Editing a nanobody against a YtkA-like domain-containing protein

The target is a YtkA-like domain-containing protein from a viral metagenome.

Target sequence: MANSYLKGQTIKIEGRFSENGTAVDPAIVYVRTLNPANVAVDHAYGALPNDVTKVAAGHYRYDLLLDVSGTWTYRVEGAGTHVTAMEGVVTAHAPAWALW

Starting nanobody, numbered sequentially along the chain: QVQLQESGGGLVQAGGSLRLSCAASGSSYIILFMGWYRQAPGKEREFVAGINNVGETFYADSVKGRFTISRDNDTVYLQMNSLKPEDTAVYYCAALVLILGGPRRVRDYWGQGTQVTVSS

Structure prediction before any mutation:
């Protein structure tokens, strides 16, 4: 229920990286999104188009536009020296009027 | 798509130095991170040193102060000083690369490995 949205909404995907309770920056941070049609796209911090931002030490954000109805999955990865990952699933629903 | 070519390994006496290099080649990519991992017989592969796409450097605790990583375009260098027998391993160049020829994808690429042997 907390993970249901409408097609056309933008959601915030956030990643937080820590070691023993202290925020740390991985060597590379990237967000992988998998849309409902199984198209995977990777978005890397520090690479054009700069769509992954660092909010604070160990805290990164990507704004995902849910432009396809159905199930989206995503993964926030820290790579290089601190290899970690977190995953999420959200559902985008077509507006009821779009069936017309 | 991306190839990594390593060089610079060999046999050296304890206290000596070696310089490893790894050149990336290919088309339609951005290197996000390049570095070195090593594996001694009977042990897990471990991170040694790396450099990311904004020039930040990273080192394993066991090599800090002795090893220096640097990058020039798509070539990375590892200067290894004050070598110890414990540094004996196969050293692998590795790169995390953003592939651009379609939906962007992060992929890892590995070199063949180069032997470093430090005699006492």
């Amino acid at each position: 229920m907390a993970n249901s949205y409408l097609k056309g909404q933008t959601i915030k995907i956030e990643g937080r990286f820590s070691e023993n309770g202290t925020a740390v920056d991985p060597a590379i941070v990237y967000v992988r999104t998998l849309n409902p049609a199984n198209v995977a796209v990777d978005h890397a911090y520090g690479a054009l188009p700069n769509d992954v931002t660092k909010v604070a030490a160990g805290h990164y954000r990507y704004d995902l536009l849910l432009d396809v109805s159905g199930t989206w999955t995503y993964r926030v990865e820290g790579a290089g020296t601190h290899v970690t990952a977190m995953e999420g699933v959200v559902t985008a629903h077509a507006p009821a009027w779009a069936l017309w | 798509q991306v190839q990594l070519q390593e060089s610079g390994g060999g046999l050296v006496q304890a206290g000596g130095s070696l310089r490893l290099s790894c050149a990336a080649s290919g088309s339609s990519y951005i290197i996000l991170f390049m570095g070195w991992y090593r594996q001694a017989p009977g042990k897990e592969r471990e991170f040694v040193a790396g450099i990311n796409n904004v020039g930040e450097t990273f080192y394993a605790d066991s090599v800090k102060g002795r090893f220096t990583i640097s990058r020039d375009n798509d070539t990375v260098y590892l200067q290894m000083n004050s070598l110890k027998p414990e540094d004996t391993a196969v050293y692998y160049c590795a790169a995390l690369v953003l592939i651009l020829g379609g939906p962007r994808r992060v992929r890892d690429y590995w070199g063949q490995g180069t032997q470093v042997t430090v005699s006492s």

All structures and binding changes described here come from computation, not from experiment.

Round 1 makes two edits in the binder's CDR3, R104P and V106L. R104 hydrogen-bonds to the backbones of target D42 and L48, while V106 rests against target Y30 and D42 and bonds to D42 through its own backbone. The variant ranks lower than the starting design. Leucine keeps the valine's contacts, and proline keeps the D42 bond but loses the one to L48. That loss may be the cost, since proline has no side-chain donor.

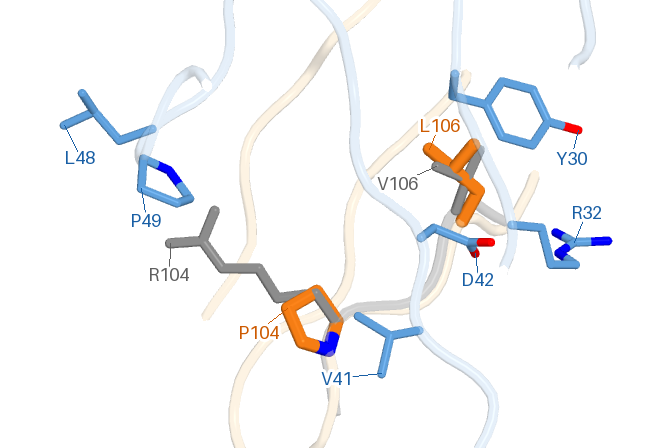
R104P and V106L near target Y30, D42 and L48, with old side chains in gray, new ones in orange and target residues in blue. Throughout, dashed lines are the polar contacts of just the one model drawn; the text counts only contacts that most of the models share.

Round 2 combines V106T with L32I in CDR1, where the leucine lies against target I28 and A44. Computed binding goes down. I32 retains only A44, and T106 trades the Y30 contact for hydrogen bonds to target R32 and D42. Binder CDR2 also gains contacts with target P26, Y45 and K54, but these gains apparently do not make up for the lost nonpolar packing.

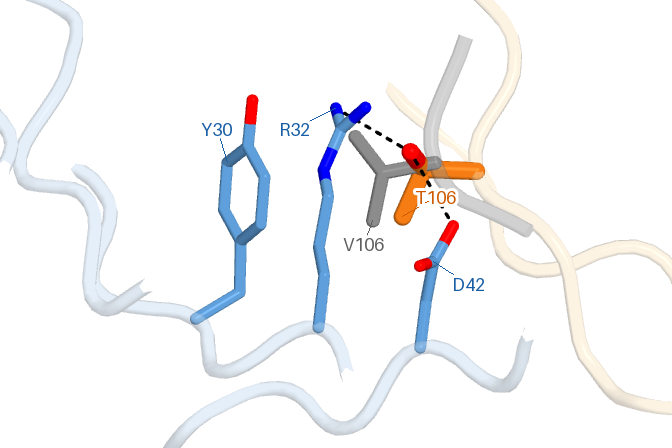
V106T with target Y30, R32 and D42.

Round 3 introduces L96V and L98G in CDR3. Both leucines only graze the target, L96 at A79 and G80, and L98 at D42 and A47. Predicted binding is weaker. V96 meets target I28, but binder L32 loses it and G98 has no lasting contact. Although binder R104 gains partners, including a salt bridge to target D51, glycine may leave the loop too flexible.

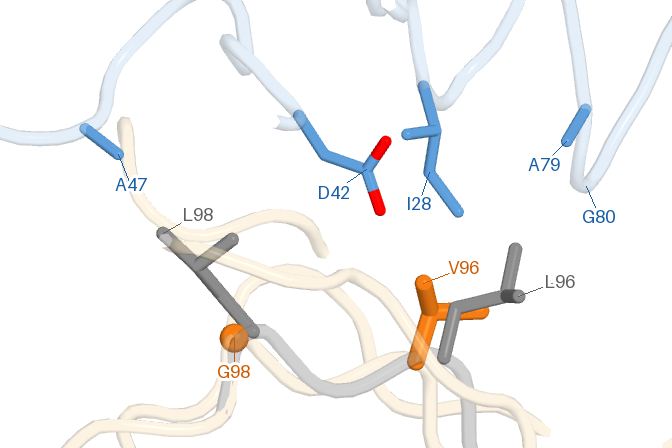
L96V and L98G with target I28, D42, A47, A79 and G80.

In round 4, F33A and F58Y change two binder rings that share target A27. F33 in CDR1 also touches target I28, and F58 in CDR2 touches target T81. This design ranks lower. Tyrosine preserves both contacts at 58, whereas alanine reaches only I28, so removing the ring at 33 is the likelier cause.

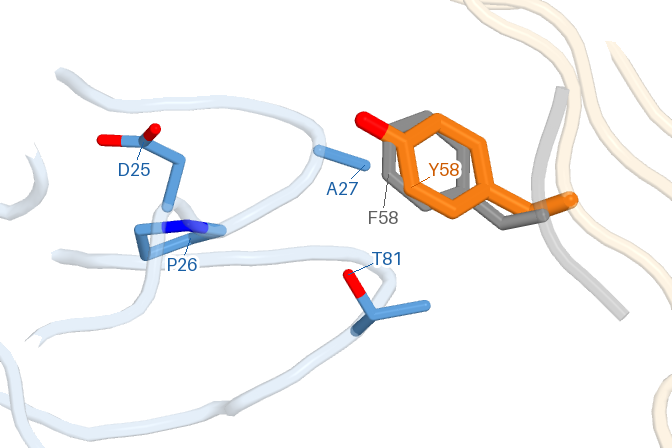
F58Y with target D25, P26, A27 and T81.

Round 5 pairs F33K, at the ring covering target A27 and I28, with L98F, at the leucine skirting target D42 and A47. Computed binding drops sharply, and the binder can no longer be placed reliably. A charge on that nonpolar patch is a plausible cause, though added bulk at 98 could contribute.

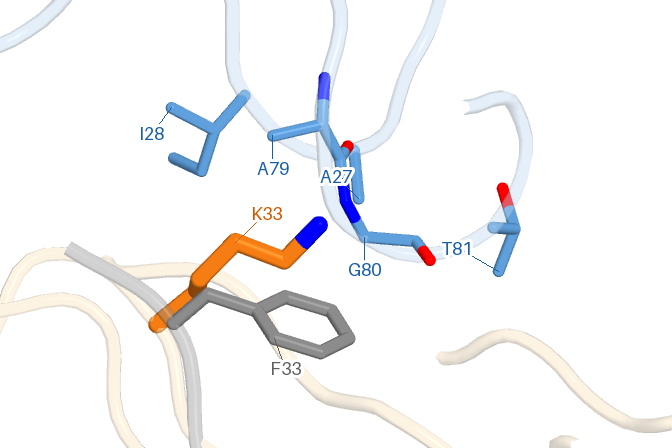
F33K, overlaid on the earlier design's pose, with target A27, I28, A79, G80 and T81.

Round 6 tests F58L and V106Y, replacing the binder's contacts with target A27 and T81 and with target Y30 and D42, respectively. The variant ranks far lower. Its position on the target is uncertain, so explanations are tentative: leucine lacks the flat face of a ring, and tyrosine may be too large for the valine's space.

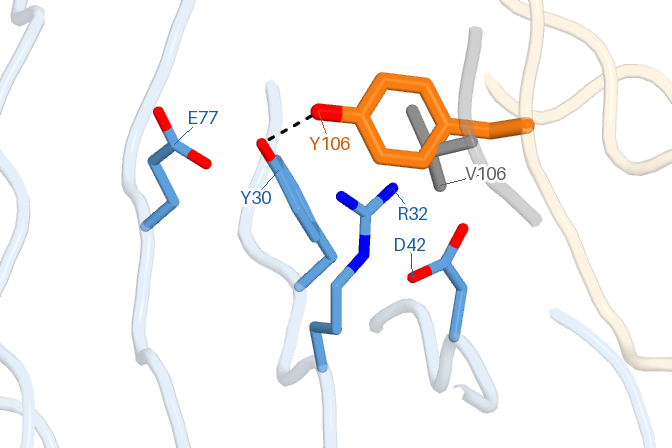
V106Y with target Y30, R32, D42 and E77.

The edits in round 7 are F58P and L96E. F58 lies on target A27 and T81, and L96 brushes target A79 and G80. Predicted binding is much weaker, with no dependable model of the complex. Proline could distort the binder strand that carries it, and glutamate would bring a charge to a largely nonpolar surface.

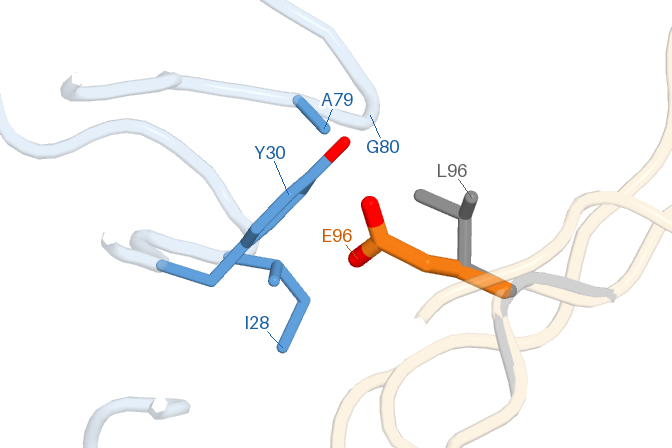
L96E, overlaid on the earlier design's pose, with target I28, Y30, A79 and G80.

Round 8 makes L98Q and R104I. L98 lightly touches target D42 and A47, and R104 bonds to the backbones of target D42 and L48. The ranking falls steeply, and no binding arrangement emerges with confidence. Like proline, isoleucine offers no side-chain hydrogen bond, which may matter, but the glutamine's part cannot be separated.

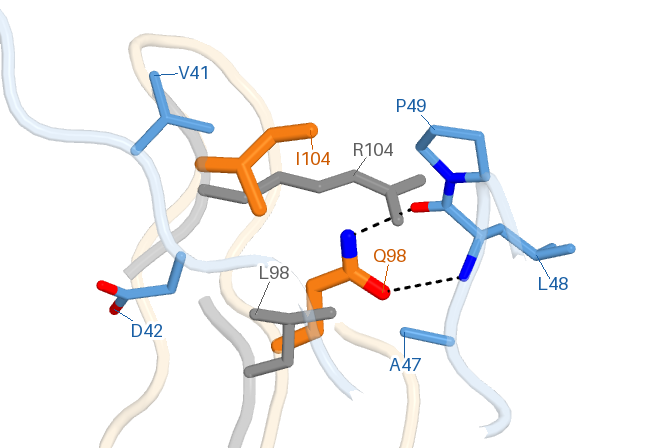
R104I and L98Q with target V41, D42, A47, L48 and P49.

Round 9 joins L32I, at the leucine touching target I28 and A44, to V106E, at the valine touching target Y30 and D42. Computed binding goes far down and the pose becomes unreliable. L32I also appears in round 2, where the loss is smaller, which points to glutamate being worse than threonine at 106. Repulsion from target D42 is a likely reason.

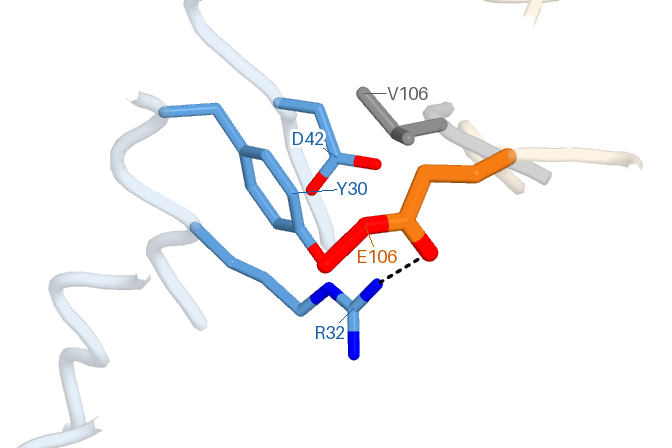
V106E with target Y30, R32 and D42.

Round 10 brings F33Y and L96H. F33 covers target A27 and I28, while L96 has only marginal contact with target A79 and G80. Predicted binding is stronger, and this becomes the best design so far. Y33 keeps both contacts and H96 now leans on I28. Binder V54 also meets target Y45, though binder E56 approaches the like-charged target D25. Fuller coverage of I28 may help, but V96 reaches it too in round 3, so that contact alone is not sufficient.

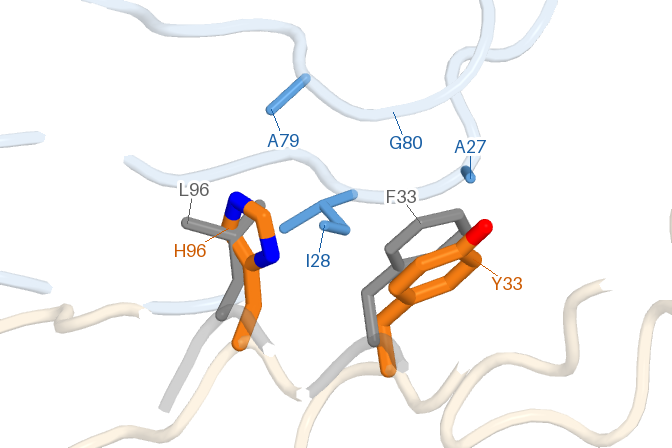
F33Y and L96H with target A27, I28, A79 and G80.

With Y33 and H96 carried forward, round 11 makes I30L and L32M in CDR1. I30 sits against target A47, and L32 against target I28 and A44. The variant ranks below the best design so far. L30 merely brushes target L48, while M32 leaves I28 for target A44, G46 and A47. Binder N53 stops packing on G46. Despite new contacts from binder Y33, E56 and F58, the shift away from I28 seems costly.

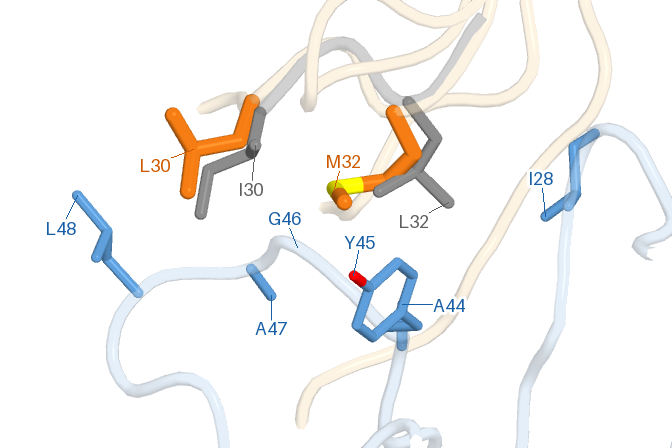
L32M and I30L with target I28 and the A44 to L48 stretch.

Round 12 combines L32M with N52T. L32 contacts target I28 and A44, and N52 in CDR2 hydrogen-bonds to the backbone of target A27. Predicted binding is far weaker, and the placement of the binder is in doubt. Because M32 accompanies a milder loss in round 11, suspicion falls on the shorter threonine, which may not reach the A27 backbone.

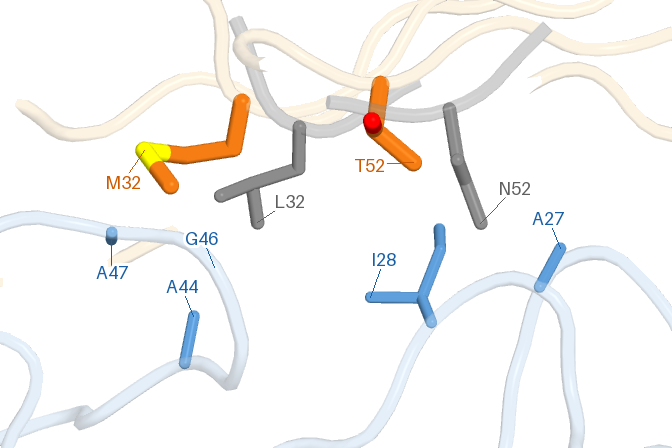
L32M and N52T with target A27, I28, A44, G46 and A47.

Round 13 moves an arginine along CDR3 through R105A and V106R. R105 forms a salt bridge with target D42 and touches target A40, close to the like-charged target R32; V106 contacts target Y30 and D42. Computed binding falls a long way. A105 hardly reaches D42, while R106 keeps Y30 and forms salt bridges with D42 and target E77, still near R32. Binder R104 loses its bond to target L48, although binder I30 and L32 gain contacts. The loop's fit appears to matter more than added charge pairing.

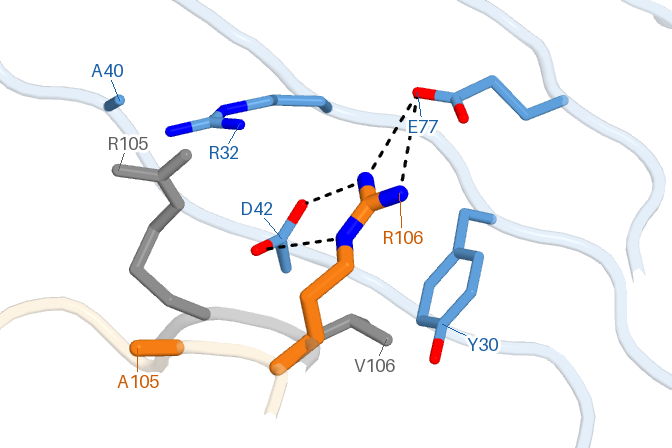
V106R and R105A with target Y30, R32, A40, D42 and E77.

Round 14 tries N53I in CDR2 and P103Y in CDR3. N53 bonds to the backbones of target Y45 and G46 and touches G46, and P103 rests on target V39. The variant ranks higher and takes over as the best design so far. I53 exchanges the hydrogen bonds for packing on G46 and target A47, and Y103 spans both V39 and target V41. Either edit could help by burying more nonpolar surface.

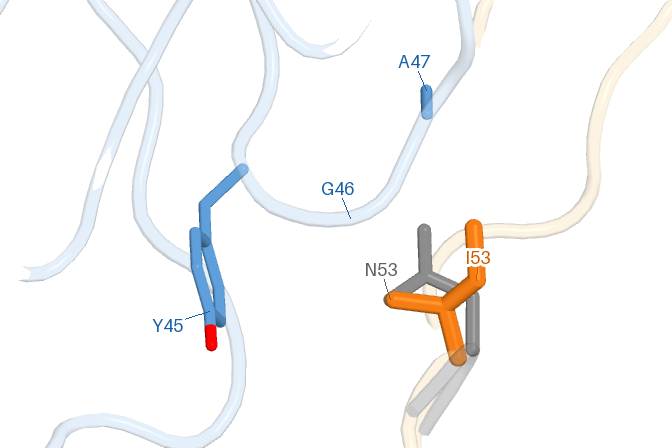
N53I with target Y45, G46 and A47.

Building on I53 and Y103, round 15 adds T57L in CDR2 and L100T in CDR3. Neither original residue has a persistent contact with the target. Computed binding goes up, and both edits join the best design so far. The new side chains also stay clear of the target, so contacts do not explain the gain; an effect on loop shape is possible.

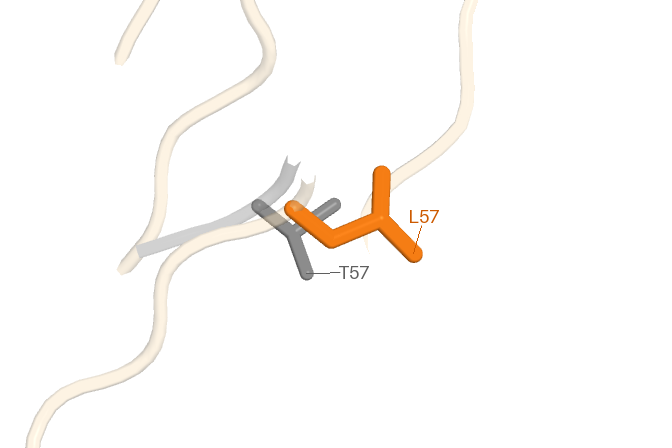
T57L, with no target residue close enough to be drawn.

Round 16 applies I30L, where the isoleucine meets target A47, and Y103K, where the ring spans target V39 and V41. Predicted binding weakens. L30 keeps A47, but K103 finds no stable partner, and binder L32 and I53 lose target I28 and A47, respectively. A flexible, charged side chain probably suits the two valines poorly.

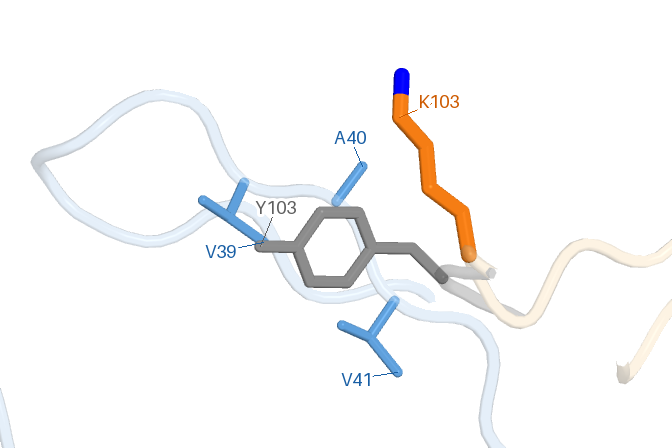
Y103K with target V39, A40 and V41.

In round 17 the edits are Y33R, at the ring over target A27 and I28, and V106I, at the valine against target Y30 and D42. This variant ranks far below the best design so far. Both new residues keep the old contacts, and R33 adds target G80, so lost contacts are not the explanation. As with lysine in round 5, burying a charge at 33 may be expensive, though isoleucine could also crowd position 106.

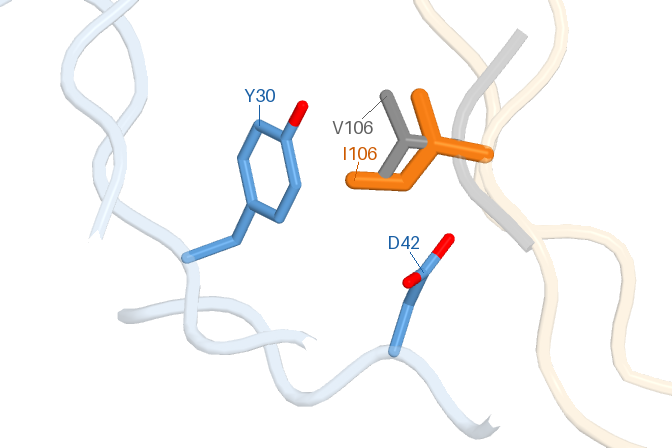
V106I with target Y30 and D42.

Round 18 restores two starting residues with I53N and Y103P. I53 lies against target G46 and A47, and Y103 against target V39 and V41. Computed binding goes down. N53 touches G46 and bonds to its backbone, but P103 only skims target A40, and binder I30 and L32 lose target A47 and I28, respectively. This supports the value of the round 14 pair without showing which edit matters more.

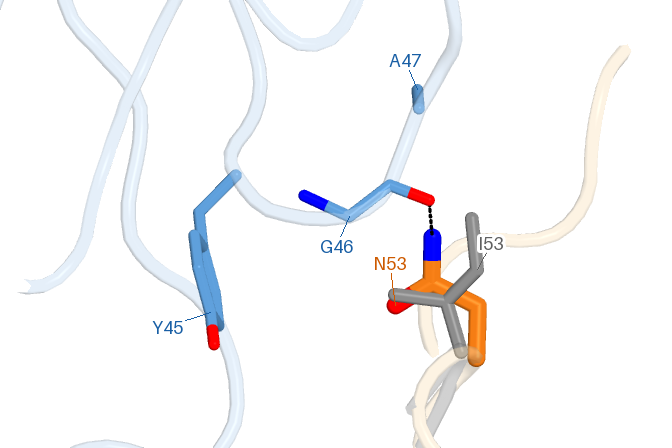
I53N with target Y45, G46 and A47.

Round 19 enlarges two binder side chains through V54Y and Y103W. V54 in CDR2 touches target Y45, and Y103 covers target V39 and V41. The design ranks lower. Y54 keeps Y45 and adds packing and a hydrogen bond at target G46, W103 retains both valines, and binder E56 is no longer close to target D25. These changes look favorable and do not account for the result, although the extra bulk may strain the fit.

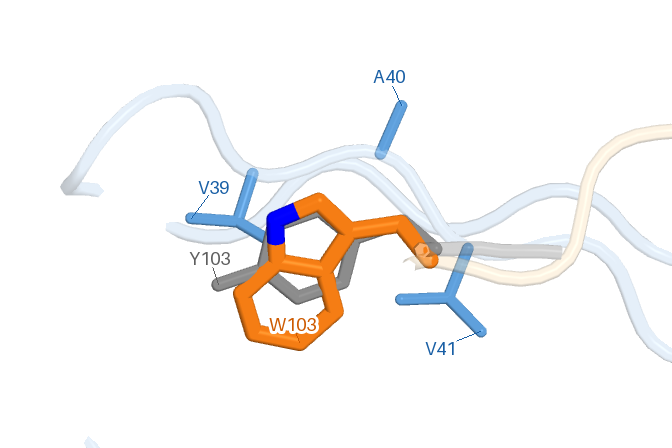
Y103W with target V39, A40 and V41.

The best design overall is that of round 15, carrying F33Y, N53I, T57L, L96H, L100T and P103Y. It ranks far above the starting nanobody, and its interface is predicted with confidence.

Final sequence: QVQLQESGGGLVQAGGSLRLSCAASGSSYIILYMGWYRQAPGKEREFVAGINIVGELFYADSVKGRFTISRDNDTVYLQMNSLKPEDTAVYYCAAHVLITGGYRRVRDYWGQGTQVTVSS

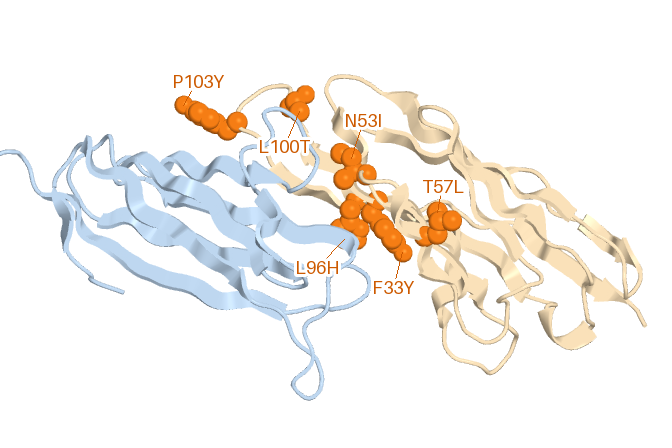
The whole final complex, with the target in pale blue, the binder in pale orange and side chains that differ from the start as orange spheres.

The predictions favor a binder that covers target A27 and I28 with uncharged side chains: leucine at 32, tyrosine at 33, histidine at 96 and phenylalanine at 58, with N52 bonding to the A27 backbone. Along target Y45 to A47, they favor aliphatic binder residues, namely I30, I53 and V54. A tyrosine at binder position 103 suits target V39 and V41. At target D42, the preferred arrangement uses backbone hydrogen bonds from binder R104 and V106 and a salt bridge from binder R105, with the compact valine also resting on target Y30.

The predictions argue against a charge at binder position 33 or 103, glutamate at 96, losing the ring at 33 or 58, and replacing L32, N52, L98, R104 or V106 with the residues tried. Since every round changes two positions, these preferences are inferences from pairs. Extra hydrogen bonds, salt bridges or bulk do not by themselves strengthen computed binding, and several lower-ranked designs gain contacts while binder L32 loses its hold on target I28.